Interviewer: How does an antibody grip a largely helical surface where hydrophobic side chains lie among charges of both signs? That is the problem at this site on human nucleolar MIF4G domain-containing protein 1 (NOM1).

The target sequence is: KKHVKGLLNRLSEPNMASISGQLEELYMAHSRKDMNDTLTSALMGACVTASAMPSRLMMEHVLLVSILHHTVGIEVGAHFLEAVVRKFDAIYKYGSEGKECDNLFTVIAHLYNFHVVQSLLIFDILKKLIGTFTEKDIELILLMLKNVGFSLRKDDALSLKELITEAQTKASGAGSEFQDQTRIRFMLETMLALKNND

The starting antibody Fv is: VH: QVQLVQSGAEVKKPGSSVKVSCKASGGTFDRYAMHWVRQAPGQGLEWIGRIIPIFDTANYNQKFKGRATITADKSTSTAYMELSSLRSEDTAVYYCARDRLYSGSYFDYWGQGTLVTVSS VL: QIQLTQSPSSLSASVGDRVTITCSASSSVHYMYWYQQKPGKAPKAWIYYASSLESGVPSRFSGSGSGTDYTLTISSLQPEDFATYYCQQYHRYPLTFGGGTKVEIK

Designer: It has to cover the nonpolar patches while accommodating the charges. Every structure and outcome here is computed, and none is measured. H: and L: mark the binder's heavy and light chains, and target residues have no prefix. Numbering runs sequentially along each chain, without an antibody scheme. The parent is the best design so far.

Interviewer: Would L:His30Asn make the binder hold the target any differently from the parent?

Designer: Yes, far more weakly, by prediction. In CDR-L1, the histidine lies against Asp155 and hydrogen-bonds to it. Losing that may matter in this parent, but the variant cannot be placed reliably on the target, so the cause is uncertain. The parent stays.

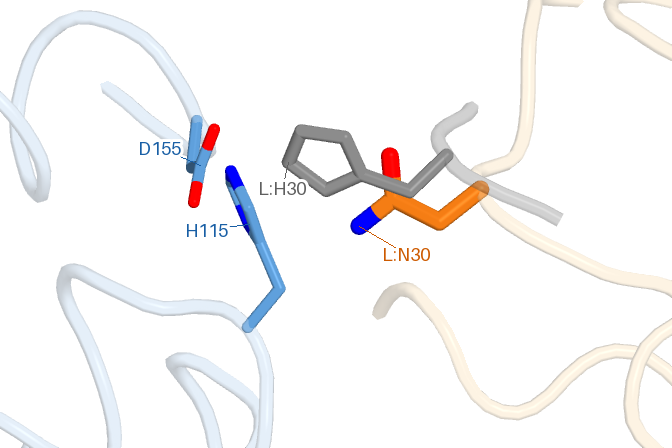
L:His30Asn is shown with the old side chain gray, the new one orange, and target residues His115 and Asp155 blue. Only one of the repeated predictions is pictured each time, with dashes for its possible hydrogen bonds; the text counts only contacts that most of the models share.

Interviewer: Up, down or flat: how do H:Gly27Tyr, H:Asp30Glu and H:Arg31Ser together affect binding?

Designer: Flat, as modelled. In CDR-H1, H:Arg31 pairs with Glu82 but sits near the like charge of Arg86. Serine gives up that salt bridge and hydrogen-bonds to Arg86, which also pairs with H:Glu30. H:Tyr27 finds no lasting partner. The pose shifts and CDR-H2 loses some packing, so gains and losses may cancel. None of these edits is kept.

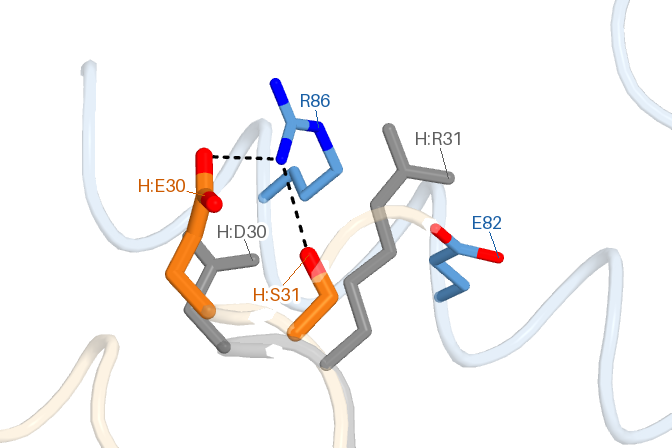
H:Arg31Ser and H:Asp30Glu appear with target residues Glu82 and Arg86.

Interviewer: Were the binder to carry H:Thr57Val, how would it fare?

Designer: Likely better than the parent. This CDR-H2 threonine rests against Asp124, while valine touches both Asp124 and Lys128. Replacing a hydroxyl with a methyl plausibly suits the carbon stretches of those side chains in this setting. H:Ser103 also gains contact with Val117. This becomes the parent.

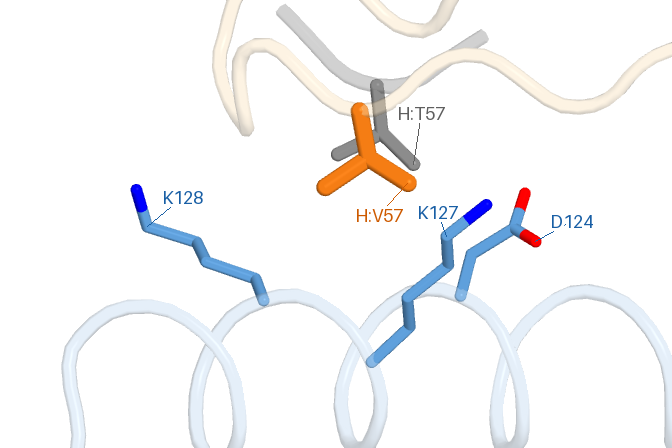
H:Thr57Val appears with target residues Asp124, Lys127 and Lys128.

Interviewer: Would H:Ile54Met with H:Tyr102Phe change binding?

Designer: No, predicted binding is essentially the same. In CDR-H3, H:Tyr102 lies against His69, Ile74 and Ala78, whereas phenylalanine meets Leu81, Glu82, Val85 and Leu121. Methionine keeps the contact with Asp89, loses Val85 and adds a backbone hydrogen bond with Lys93. Hydrogen bonds lost elsewhere may offset the new packing. Neither edit is kept.

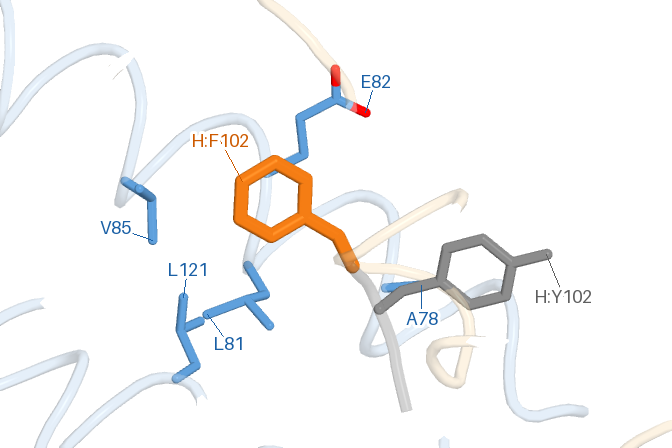
H:Tyr102Phe appears with target residues Ala78, Leu81, Glu82, Val85 and Leu121, with the old binder laid onto the new pose.

Interviewer: Up, down or flat for H:Val57Lys?

Designer: Sharply down, in the prediction. Lysine still touches Lys128 but loses valine's contact with Asp124 and forms no salt bridge in its place. A positive charge beside Lys128 is probably unfavorable. Valine stays.

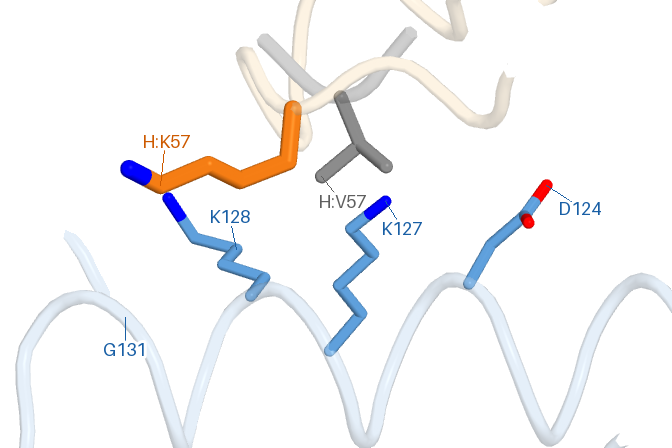
H:Val57Lys appears with target residues Asp124, Lys127, Lys128 and Gly131.

Interviewer: How would a variant with H:Arg31Ser and H:Val57Ile fare?

Designer: Likely better than the parent. Serine surrenders the Glu82 salt bridge but stays against Arg86 without the charge repulsion, and H:Asp30 now pairs with that arginine. Isoleucine keeps valine's contacts with Asp124 and Lys128. Either edit could be responsible, and both carry forward.

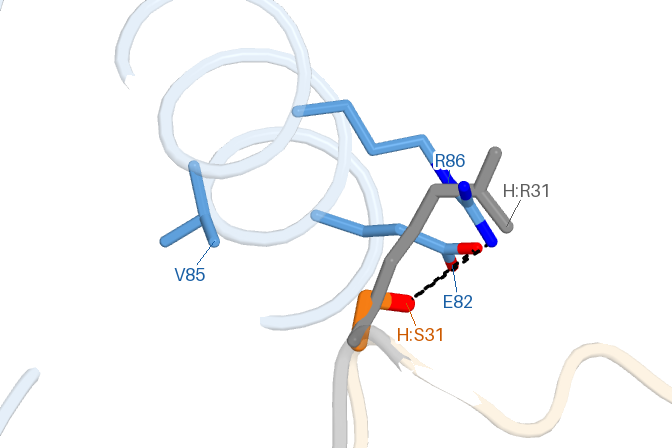
H:Arg31Ser appears with target residues Glu82, Val85 and Arg86.

Interviewer: Would H:Gly27Tyr, H:Ala33Thr and H:Ile57Thr leave it binding any differently?

Designer: Yes, it is expected to bind far more weakly. Neither CDR-H1 position holds a steady contact before or after. H:Thr57 only grazes Lys128, where isoleucine meets both it and Asp124, and H:Thr28 loses its hydrogen bond to Glu82. The blame cannot be apportioned, and the parent stands.

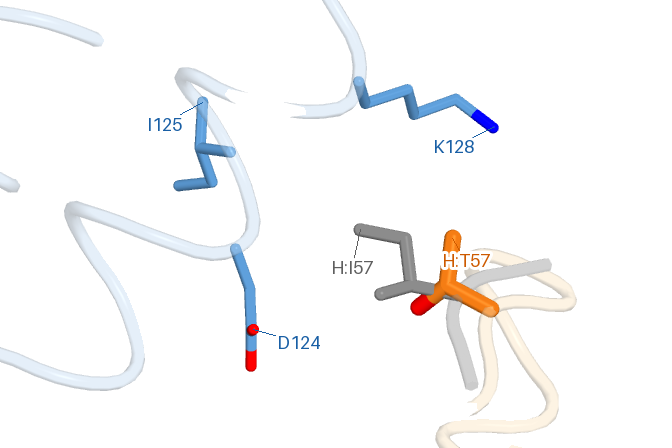
H:Ile57Thr appears with target residues Asp124, Ile125 and Lys128.

Interviewer: Does H:Ile54Arg send binding up or down, or leave it flat?

Designer: Down, as computed. This CDR-H2 isoleucine lies across Val85, Arg86 and Asp89. Arginine gains a salt bridge to Asp89, but leaves Val85 and brings positive charge near Arg86, whose pairing with H:Asp30 disappears. Those costs seem to outweigh the new bridge, so isoleucine stays.

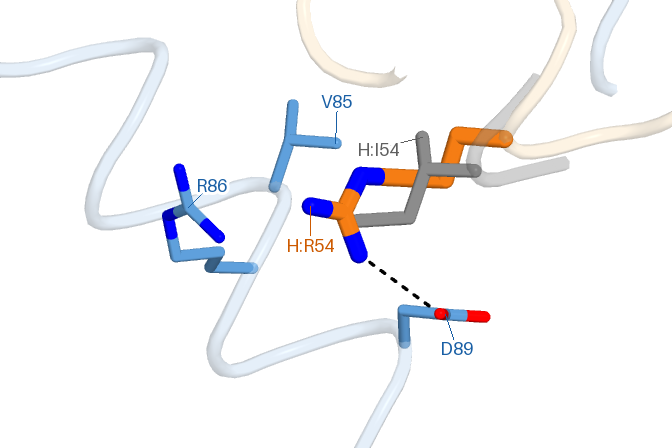
H:Ile54Arg appears with target residues Val85, Arg86 and Asp89.

Interviewer: Were it to carry H:Ile57Thr alone, how would it fare?

Designer: Likely worse than the parent. Threonine keeps the Asp124 contact but no longer reaches Lys128, and H:Phe55 loses its backbone hydrogen bond with that lysine. This suggests that contact with Lys128 is valuable. The edit is dropped.

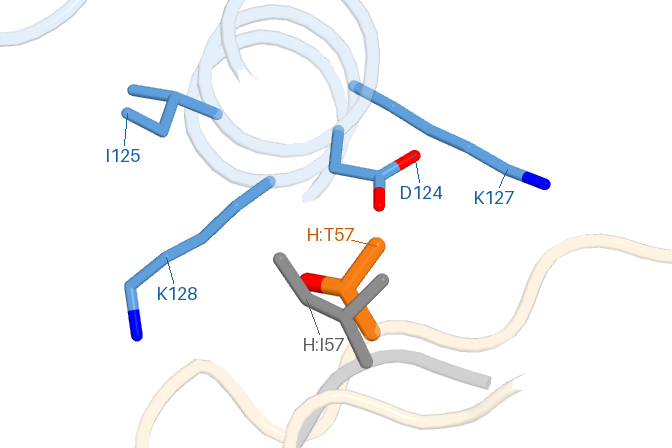
H:Ile57Thr appears with target residues Asp124, Ile125, Lys127 and Lys128.

Interviewer: Would H:Gly27Tyr, H:Ile57Thr and L:Leu95Tyr together make a difference?

Designer: Yes, modelled binding is much weaker. In CDR-L3, tyrosine settles against Leu120, which leucine only brushes. However, H:Thr57 trades isoleucine's packing for a faint touch on Asp124, H:Phe55 again loses its hydrogen bond with Lys128, and H:Tyr27 gains no steady contact. No single cause is isolated, and the parent remains.

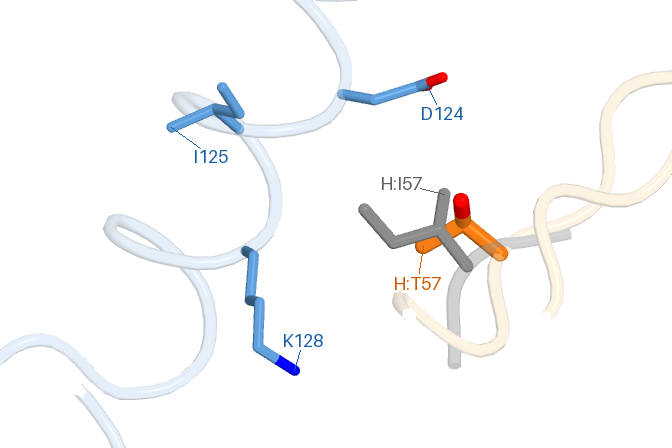
H:Ile57Thr is drawn with target residues Asp124, Ile125 and Lys128.

Interviewer: Up, down or flat for H:Ile57Thr, H:Tyr106Trp, L:His30Asn and L:Tyr49Ala combined?

Designer: Up, by prediction. H:Thr57 now lies against Lys127 and Lys128, in place of isoleucine's Asp124 and Lys128. The other edits shed contacts: H:Trp106 lacks tyrosine's light touch on Ile74, L:Asn30 leaves Asp155 and merely skims Gln118, and L:Ala49 gives up His69, His70 and Ile74. Elsewhere, H:Ser31 reaches Val85, H:Phe55 reaches Leu121, and framework residue H:Lys74 pairs with Asp89.

The binder may be settling more favorably as a whole, though the contacts don't identify which edit is responsible. H:Ile57Thr and L:His30Asn each hurt alone, so context appears to matter. All four carry forward.

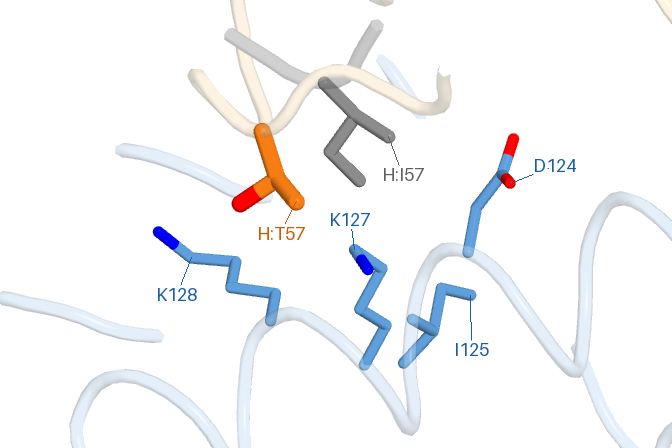
H:Ile57Thr is drawn with target residues Asp124, Ile125, Lys127 and Lys128.

Interviewer: How would it fare with H:Ser103Ala and H:Trp106Tyr?

Designer: Likely on par with the parent. Like serine, alanine rests against Val116 and Val117 and makes a backbone-to-backbone hydrogen bond with Val116, so the hydroxyl seems dispensable. Neither ring at H:106 steadily touches the target. The parent is retained.

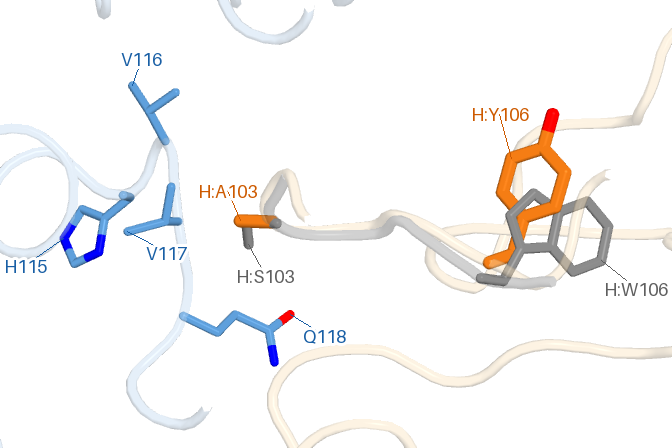
H:Ser103Ala and H:Trp106Tyr appear with target residues His115, Val116, Val117 and Gln118.

Interviewer: Would H:Asp99Glu with H:Trp106Tyr alter binding?

Designer: Yes, it is predicted to be far weaker. Neither CDR-H3 position has a steady target contact before or after. H:Thr28 loses packing with Glu82, and H:Ser31 with Val85, but that hardly explains so large a drop. The longer glutamate might disturb the loop's shape, although no variant isolates it. Both edits are dropped.

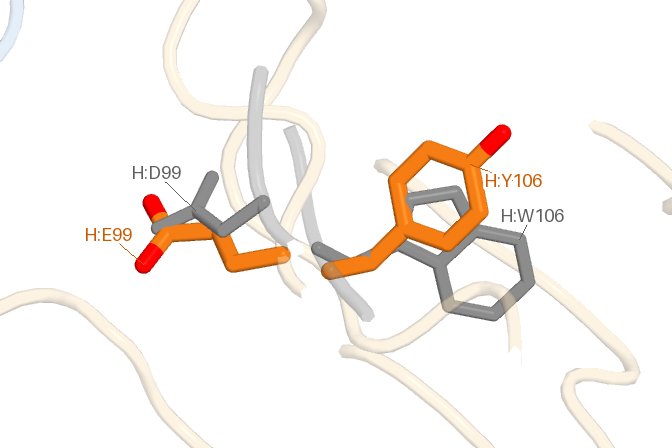
H:Asp99Glu and H:Trp106Tyr are shown, with no target residue near enough to draw.

Interviewer: Up, down or flat for H:Trp106Tyr with L:Tyr93Trp?

Designer: Steeply down, as modelled. L:Tyr93 in CDR-L3 both covers Leu120 and hydrogen-bonds to Asp124. Tryptophan keeps only the packing, and L:Tyr90 loses its backbone hydrogen bond with Gln118. H:106 still has no steady partner. The lost hydrogen bonds are a plausible cause, though the edits come as a pair. Neither is kept.

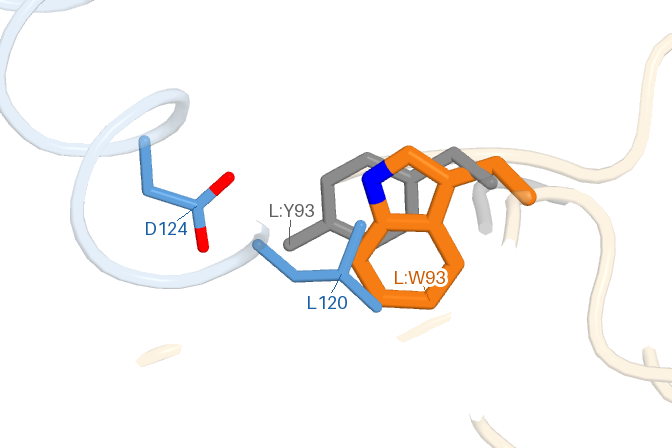
L:Tyr93Trp appears with target residues Leu120 and Asp124.

Interviewer: Which design comes out best overall?

Designer: The one carrying H:Arg31Ser, H:Tyr106Trp, L:His30Asn and L:Tyr49Ala, with H:57 back at its original threonine. It is predicted to bind far better than the start, and its interface is modelled with confidence.

Its sequence is: VH: QVQLVQSGAEVKKPGSSVKVSCKASGGTFDSYAMHWVRQAPGQGLEWIGRIIPIFDTANYNQKFKGRATITADKSTSTAYMELSSLRSEDTAVYYCARDRLYSGSWFDYWGQGTLVTVSS VL: QIQLTQSPSSLSASVGDRVTITCSASSSVNYMYWYQQKPGKAPKAWIYAASSLESGVPSRFSGSGSGTDYTLTISSLQPEDFATYYCQQYHRYPLTFGGGTKVEIK

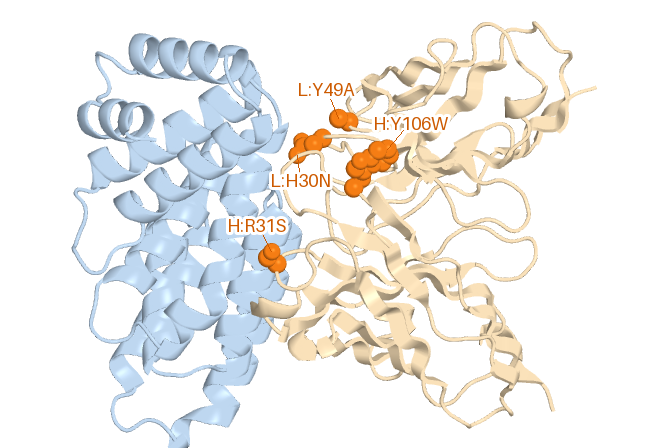
The whole final complex shows the target in pale blue and the binder in pale orange, with side chains that differ from the start as orange spheres.

Interviewer: What does this target want from a binder?

Designer: The predictions favor hydrophobic packing bordered by matched polar groups. H:Ile54 and H:Phe55 together cover Val85, Phe88, Leu121 and Ile125. Asp124 takes a salt bridge from H:Arg50 and hydrogen bonds from H:Asn59 and L:Tyr93, while Glu82 hydrogen-bonds with H:Thr28 and H:Tyr32. H:Arg100, H:Lys74 and L:Arg92 pair with Glu75, Asp89 and Asp156, respectively. Most of these positions are never varied, so their roles rest on modelled contacts alone.

H:57 appears to suit an uncharged, beta-branched side chain that reaches Lys128: valine, isoleucine or, in some surroundings, threonine. Small side chains fit at H:31, beside Arg86, and at H:103, where the backbone supplies the hydrogen bond. The predictions argue against positive charge at H:54 or H:57 and, less directly, against enlarging H:Asp99 or L:Tyr93. They also favor judging edits in combination, since one that hurts alone can belong to a better design.